# Exploring a minibinder's interface with a DUF3237 protein

The starting design was an 85-residue minibinder that presented a five-stranded sheet to a DUF3237 domain-containing protein from Sphingomonadales.

Target sequence: MTPFGQPPLFSLRVLVEAPAALDPASGGPVRLVRITGGTVSGGLSGAILPGGTDWQELGPDGAIGIEARYLLELDSGARVELQSRGLRGAGASGFWSSIWLRTADSAHAALNQAQYLGLGRKLDDCVAIDVFALPQL

Starting binder: SSEAERILRELLKEFDVEAEFRESDNGRVLYVKARYKNKKGVPYIMFIDVFITETPDGEKIAMVILQFRDPDGEVKVKVLQKRLR

Modelled complex:
Amino acid sequence: MTPFGQPPLFSLRVLVEAPAALDPASGGPVRLVRITGGTVSGGLSGAILPGGTDWQELGPDGAIGIEARYLLELDSGARVELQSRGLRGAGASGFWSSIWLRTADSAHAALNQAQYLGLGRKLDDCVAIDVFALPQL
Amino acid sequence: SSEAERILRELLKEFDVEAEFRESDNGRVLYVKARYKNKKGVPYIMFIDVFITETPDGEKIAMVILQFRDPDGEVKVKVLQKRLR
Repeated sequence: MTPFGQPPLFSLRVLVEAPAALDPASGGPVRLVRITGGTVSGGLSGAILPGGTDWQELGPDGAIGIEARYLLELDSGARVELQSRGLRGAGASGFWSSIWLRTADSAHAALNQAQYLGLGRKLDDCVAIDVFALPQL
Repeated sequence: SSEAERILRELLKEFDVEAEFRESDNGRVLYVKARYKNKKGVPYIMFIDVFITETPDGEKIAMVILQFRDPDGEVKVKVLQKRLR
């Protein structure tokens, strides 16, 4: 799928640990998924630093509210903060997300000036996310 | 900004929900995470993100991502852009 008829600006493979639920017996109503690393490829290239979080809120129907925050370290050494908010439907592997980026690196200052859409898929060993810049009018 | 808050309030009226406004670091994005129930009492979560920016020509625009449930409970995403002033 190519939203807006464009390829993704970059792609993520986010390595995660198993969820740690507030109530282990039920697996909810909220859970923490720790981010342990991963890769960035495409228009941005580098790694995902460990230590990020994905706080998830589970609905009684199995849908998941997702709020994630983590750092990328590009091959240049530049660091980019990523925040993501998304909804994954019950039983679905795919989800959209709102993504915004922040960096202090002057070579990547344009990242601070746009909003992004993520197209994510939960895989067996990671979360794969294609990131698209929203088109300007 | 006050324009982002106005847009959020207009969109929230459509969903008839109570919501808490939140800012992403340094106030660059204004967003809402809301919890609401559909007509059958099923609890849902929604997100609305508003980002105010300018084109190279100096035109001020709002970029909006709305994530919600339709009446059948399916997740929907709307992307809106609105020229300001």

In the middle of the binder's sheet, Ile45 and Phe47 lay against target Leu87, Asp49 paired with target Arg85, and Gln67 hydrogen-bonded to the backbone of both target residues. To one side, binder Arg22, Lys33, Arg35 and Arg69 faced an acidic patch formed by the target's Glu57, Asp61 and Glu67. Elsewhere, mostly nonpolar binder side chains covered target Trp96, Trp100, Leu117 and Leu134.

All structures and binding outcomes here were computed, and none was measured. Each round mutated the parent sequence, meaning the best design up to that point, and was compared with it.

## Round 1: R22K, K33N and Q81K

Together, these mutations were predicted to weaken binding greatly. Lys22 lost the arginine's salt bridge to target Glu67. Asn33 offered only a hydrogen bond to Glu67, where lysine had paired with both Glu57 and Glu67. Lys81 still touched target Leu137 but gave up the glutamine's hydrogen bond to the Pro135 backbone. The combined loss of polar contacts plausibly explained the drop.

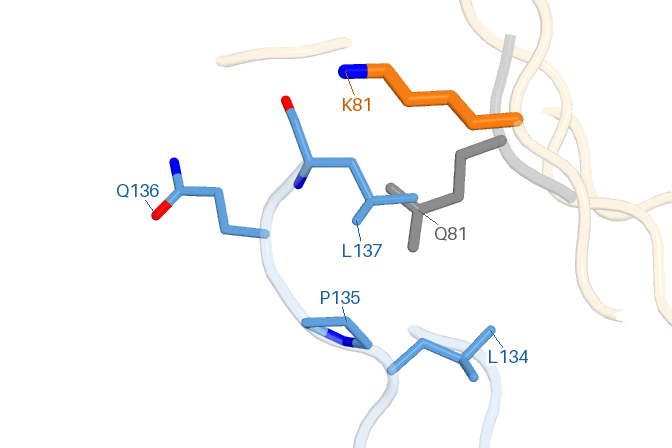
Binder mutation Q81K near target Leu134, Pro135, Gln136 and Leu137, with the old side chain in gray, the new one in orange and target residues in blue. These views use one predicted model apiece and draw its polar contacts as dashes; only those that persist from model to model count as bonds in the text.

## Round 2: V29T, R35I and I65K

This combination ranked far worse, and the complex could not be modelled reliably. In the parent sequence, Val29 touched target Trp100, Arg35 paired with Glu57, and Ile65 nestled among Ser98, Gln115, Leu117 and Leu134. Putting a charge beside those leucines may have been costly, though the other mutations could also have contributed.

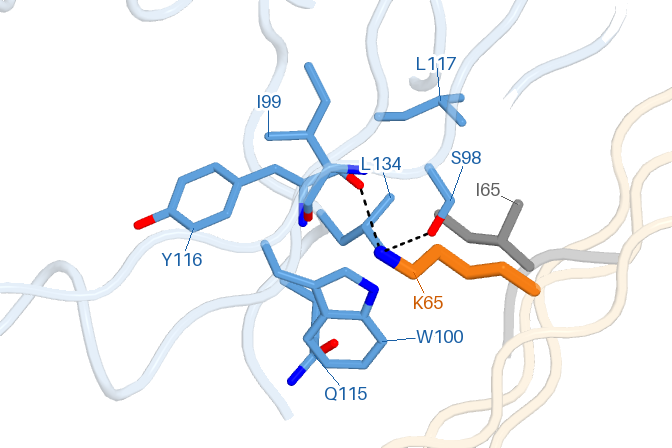
I65K amid target Ser98, Trp100, Gln115, Leu117 and Leu134.

## Round 3: V75R

V75R alone was predicted to be severely damaging. Val75, on the binder's fifth strand, had rested against target Leu87. No dependable binding arrangement emerged for the mutant, but a long, charged arginine probably made a poor partner for that nonpolar surface.

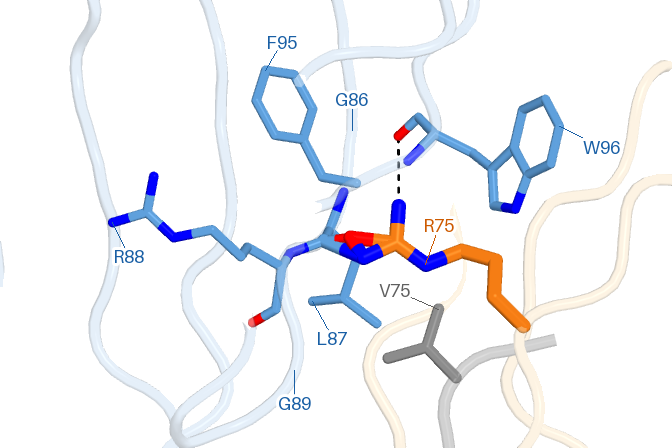
V75R near target Leu87, Arg88 and Trp96.

## Round 4: Q67K

The calculations pointed to sharply reduced affinity for Q67K and left its placement uncertain. Binder Gln67 had hydrogen-bonded to the backbone of target Arg85 and Leu87. A glutamine amide can both donate and accept hydrogen bonds, whereas lysine only donates and here would bring a positive charge toward Arg85. Either difference could have mattered.

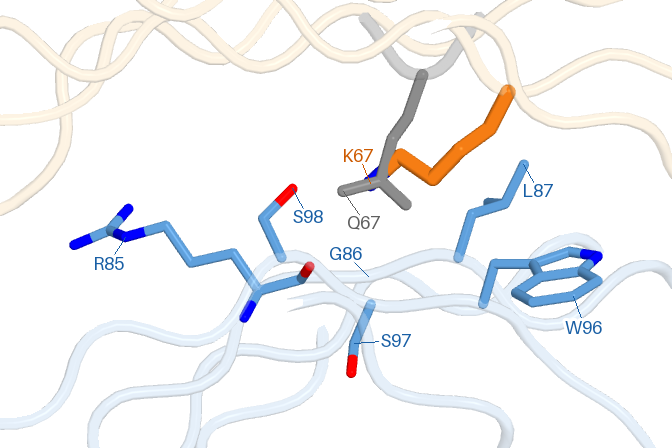
Q67K beside target Arg85, Gly86 and Leu87.

## Round 5: V75L

V75L was predicted to be tolerated, ranking about level with the parent sequence, which was retained. Leucine preserved the contact with target Leu87 and also reached Arg88, although binder Gln67 lost its bond to the Leu87 backbone. Set beside V75R, this suggested that position 75 could take a little more bulk if it stayed nonpolar.

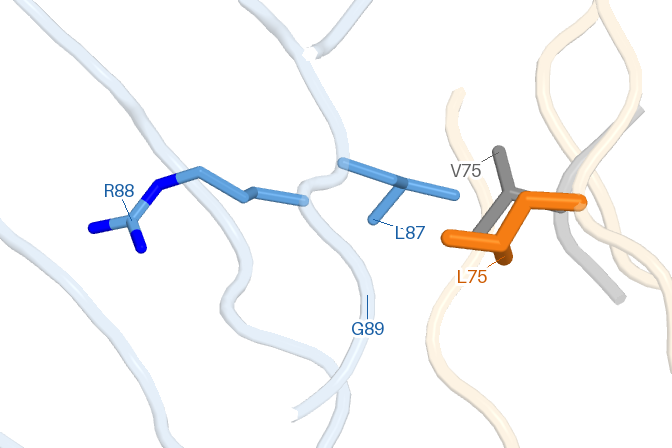
V75L with target Leu87, Arg88 and Gly89.

## Round 6: D25M, F47R and V77Y

These changes were expected to reduce affinity substantially, and they yielded no trustworthy complex. Asp25 had paired with target Arg102, Phe47 had covered Glu67 and the stretch from Arg85 to Leu87, and Val77 had touched Trp96. An arginine near target Arg85 might have been repelled, but its effect could not be separated from the others.

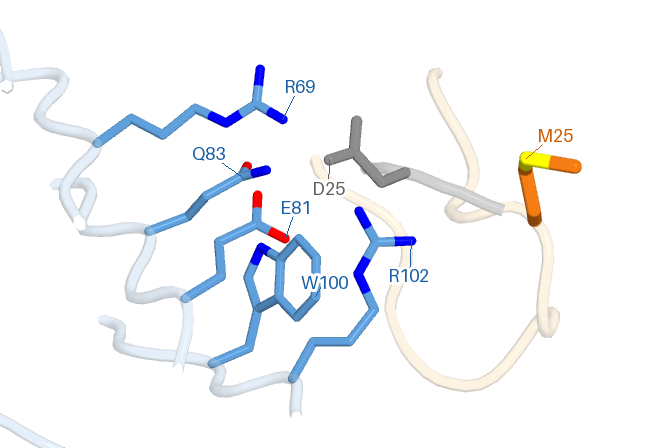
D25M near target Glu81, Trp100 and Arg102, with the variant overlaid on the parent's pose.

## Round 7: I65L

Swapping isoleucine for its isomer was predicted to weaken binding. Leu65 still met target Ser98 and Leu117 but no longer reached Gln115 or Leu134. Binder Thr53 and Gln81 also lost their hydrogen bonds to the target backbone. Since both side chains are hydrophobic, isoleucine's branching close to the backbone seemed the better shape for this site.

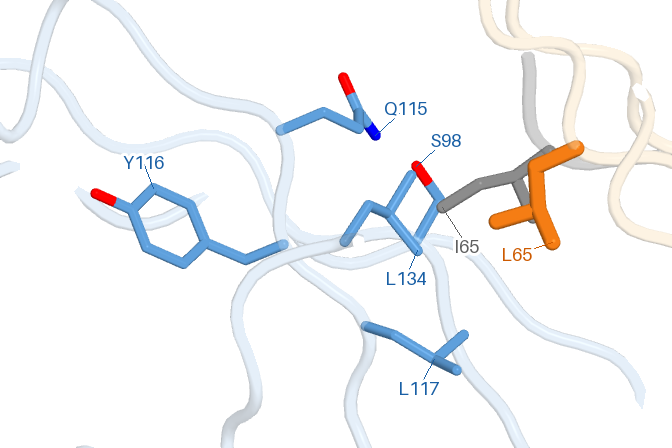
I65L among target Ser98, Gln115, Leu117 and Leu134.

## Round 8: R22F, S24K and F47H

This trio ranked about the same as the parent sequence and was not kept. Phe22 made no consistent target contact, and binder Lys33 also lost its salt bridge to target Glu67. However, Lys24 now paired with Glu67, where serine had touched Trp100. His47 retained only the Arg85 contact from phenylalanine's broad footprint. The new charge pair may have offset some of these losses.

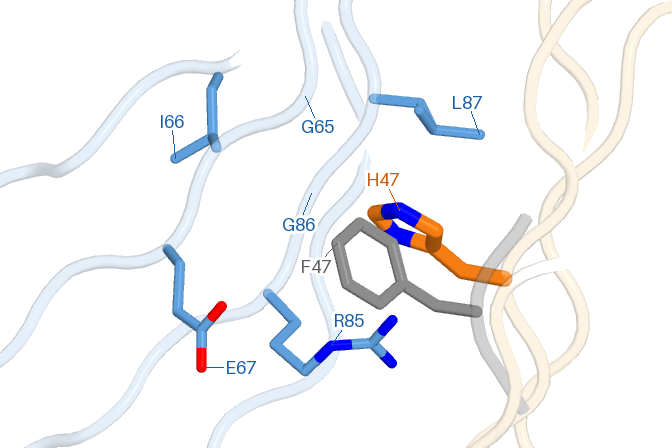
F47H facing target Glu67, Arg85, Gly86 and Leu87.

## Round 9: Y31F, K33L and V75A

A large loss of affinity was predicted for this set, with no reliable binding geometry. The mutations removed the hydroxyl from Tyr31 beside target Arg85, shrank Val75 beside Leu87, and erased the charge through which Lys33 paired with Glu57 and Glu67. Leucine between those carboxylates was a likely liability, though it was not tested alone.

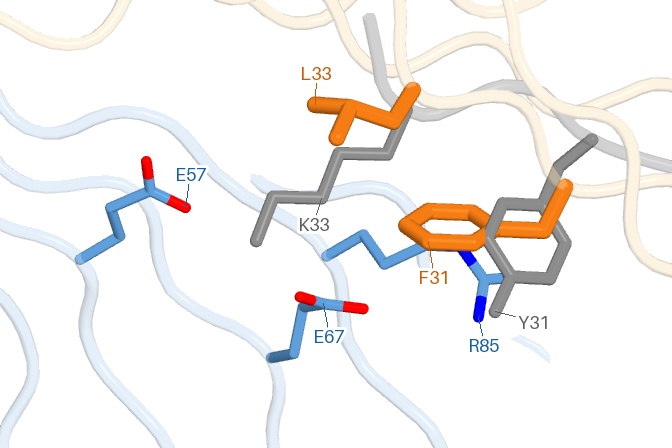
K33L and Y31F near target Glu57, Glu67 and Arg85, with the variant superimposed on the parent's pose.

## Round 10: D25E, Y31R and V77F

The variant ranked far worse, and its position on the target was unresolved. Glu25 preserved the charge that had paired with target Arg102, while Phe77 enlarged the side chain facing Trp96. Arg31 introduced a positive charge where tyrosine had lain against target Arg85, making repulsion one possible explanation.

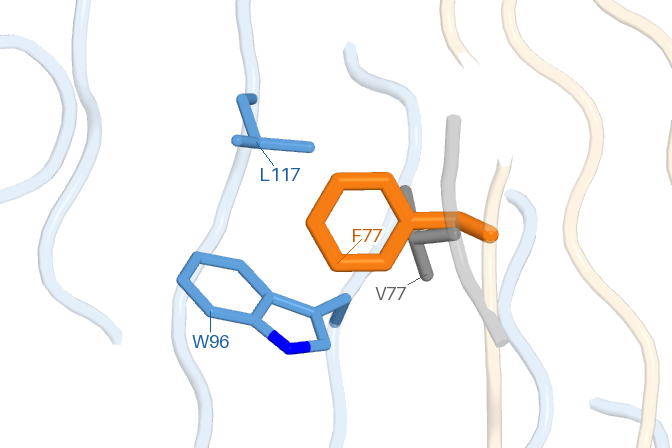
V77F near target Trp96 and Leu117, with the variant placed in the parent's pose.

## Round 11: Y44H

Y44H left predicted binding essentially unchanged and was not carried forward. Tyrosine and histidine both merely grazed target Asp61, so this third-strand position apparently contributed little to the interface.

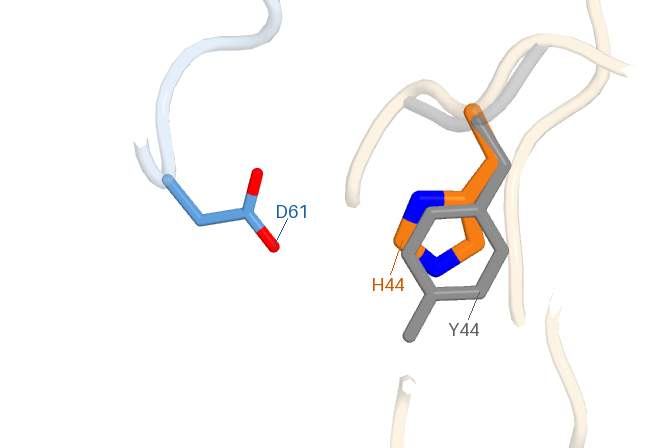
Y44H near target Asp61.

## Round 12: R69N

R69N was expected to reduce affinity. Arg69 had formed a salt bridge with Asp61 in a target loop, whereas the shorter, neutral asparagine only brushed Ala63 and Leu87. Binder Gln67 also lost its bond to the Leu87 backbone, but that had happened in rounds 5 and 11 without a clear penalty, leaving the missing charge pair as the likelier cause.

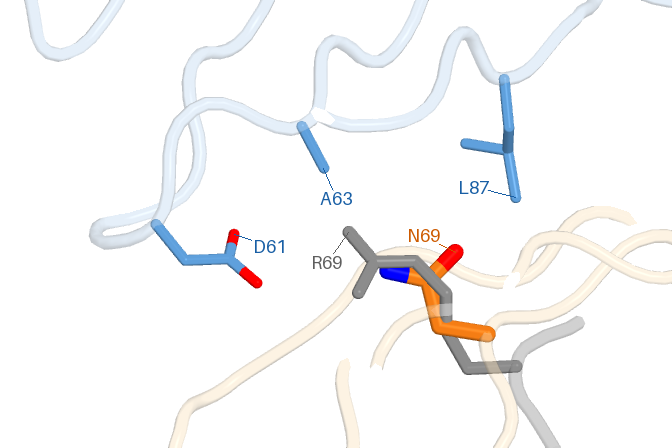
R69N with target Asp61, Ala63 and Leu87.

## Round 13: S24E

S24E was predicted to strengthen binding greatly, and the mutant became the parent sequence. Like serine, the first-strand glutamate touched target Trp100, but it also reached Gln83 to form a hydrogen bond. Its negative charge may additionally have suited the nearby target Arg85 and Arg102, although no salt bridge appeared. The gain came despite binder Arg22 losing its pairing with target Glu67.

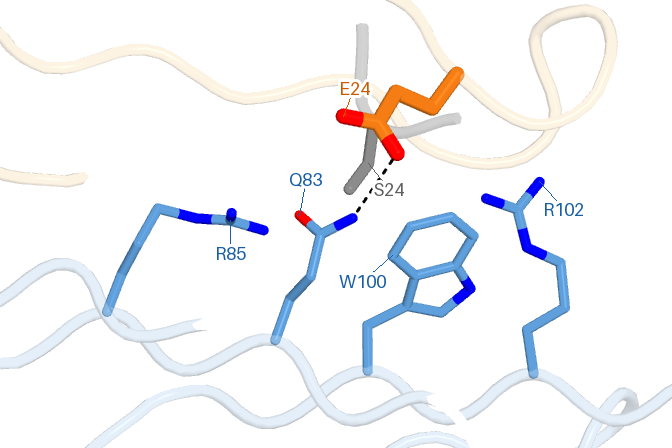
S24E among target Gln83, Arg85, Trp100 and Arg102.

## Round 14: E24D, R35K and F68L

Although chemically conservative, these mutations were predicted to be very damaging. Asp24, one methylene shorter than glutamate, lost both the hydrogen bond to target Gln83 and the Trp100 contact. Lys35 preserved the salt bridge to Glu57, and position 68 remained only marginally in touch with Leu87. The shorter reach at position 24 was therefore the leading suspect, though unproven.

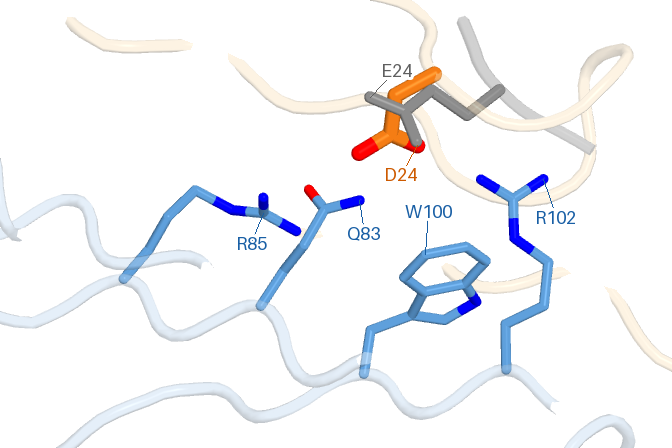
E24D with target Gln83, Arg85, Trp100 and Arg102.

## Round 15: D49Q

Predicted affinity fell steeply with D49Q, and no convincing complex was obtained. Asp49, in the binder's central strand, had paired with target Arg85 and sat against Ser98. Glutamine is neutral and longer, so it probably sacrificed the salt bridge and may also have crowded the site.

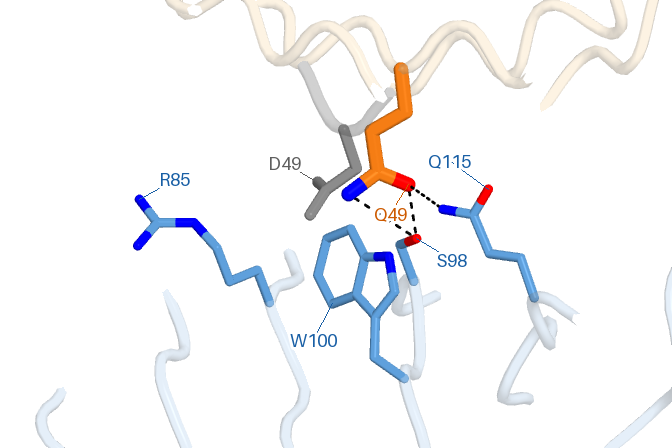
D49Q near target Arg85, Ser98 and Trp100.

## Round 16: N26R

N26R ranked far worse than the parent sequence. Neither asparagine nor arginine at this binder loop position made a lasting contact with the target, so the contacts did not explain the result.

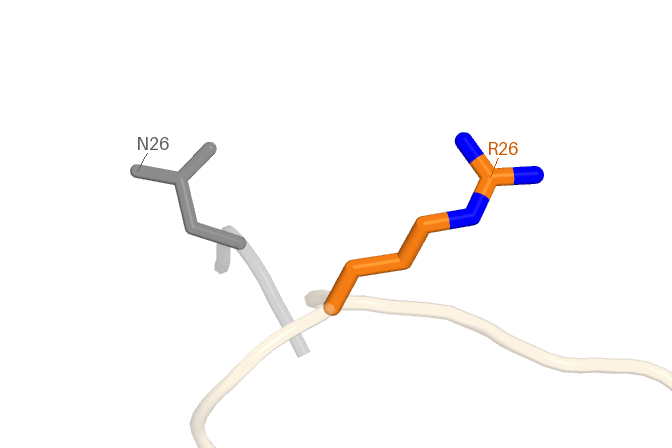
N26R in the binder, with no target residue close enough to be shown.

## Round 17: F51Y

Adding a hydroxyl to Phe51 was predicted to weaken binding considerably. In the parent sequence, the ring lay against target Trp100 and Gln115. Tyrosine kept those contacts, extended to Gln113 and Ala114, and hydrogen-bonded to the backbone of Asn112 and Gln113. These additions did not account for the decline, although the cost of stripping water from the hydroxyl might have played a part.

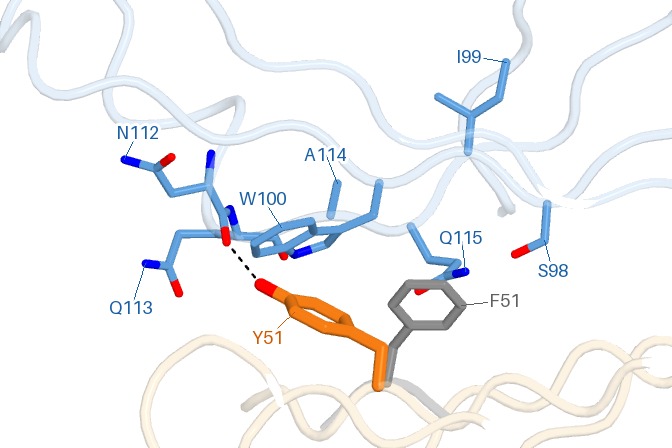
F51Y beside target Trp100, Asn112, Gln113, Ala114 and Gln115.

## Round 18: V29K, P56K and V77F

This combination was expected to enhance affinity and was carried forward. Lys29 maintained valine's contact with target Trp100, while Lys56, like the loop proline it replaced, had no persistent target partner. Phe77 spread from Trp96 onto Ser97 and Leu117, and binder Arg28 gained a hydrogen bond to target Gln113.

Fuller coverage of the hydrophobic patch was a plausible source of the gain. However, V77F had also appeared in the much poorer variant of round 10, with different companions and without Glu24, so it could not be credited alone.

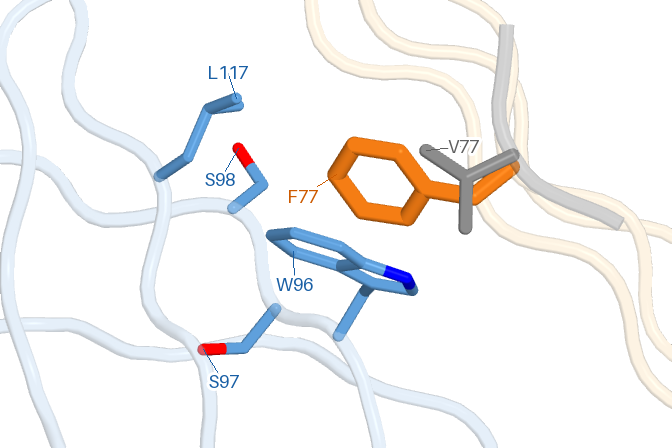
V77F with target Trp96, Ser97, Ser98 and Leu117.

## The best design and what the target wants

The best design combined S24E, V29K, P56K and V77F. It ranked far better than the starting binder, and its interface was predicted with confidence.

Final binder: SSEAERILRELLKEFDVEAEFREEDNGRKLYVKARYKNKKGVPYIMFIDVFITETKDGEKIAMVILQFRDPDGEVKFKVLQKRLR

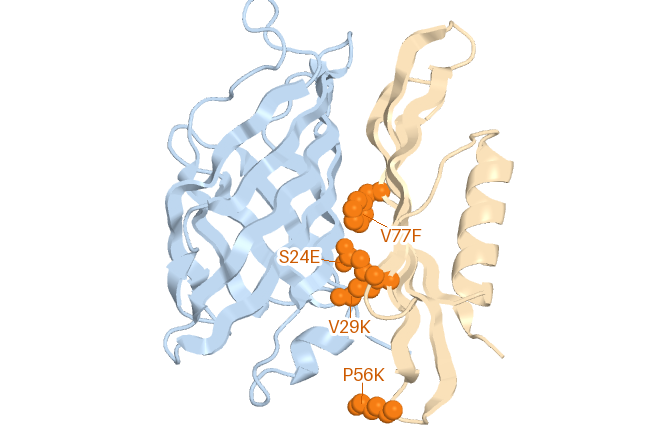
The final complex, with the target in pale blue, the binder in pale orange and side chains that differ from the start as orange spheres.

The predictions favored a sheet that matched the target's charges locally. The clearest gain came from binder Glu24, long enough to reach target Gln83. Single mutations also supported keeping Asp49 opposite target Arg85, Arg69 opposite Asp61, and a neutral Gln67 against the target backbone. Binder Lys33 and Arg35 complemented target Glu57 and Glu67, though they were only mutated in combinations.

On the less polar surfaces, the predictions favored specific shapes: isoleucine at binder position 65 near target Leu117, phenylalanine at 51 near Gln115, and valine or leucine at 75 against Leu87. Binder Ile45 and Phe47 also covered Leu87, although histidine at 47 was tolerated in one combination. More tentatively, phenylalanine at 77 suited the patch around target Trp96.

The changes to avoid, by these calculations, were positive charges at binder positions 67 and 75, neutral replacements for Asp49 or Arg69, and probably a shorter acid at 24. Modest changes also called for caution, since I65L, F51Y and even N26R, away from direct contact, were each predicted to weaken binding.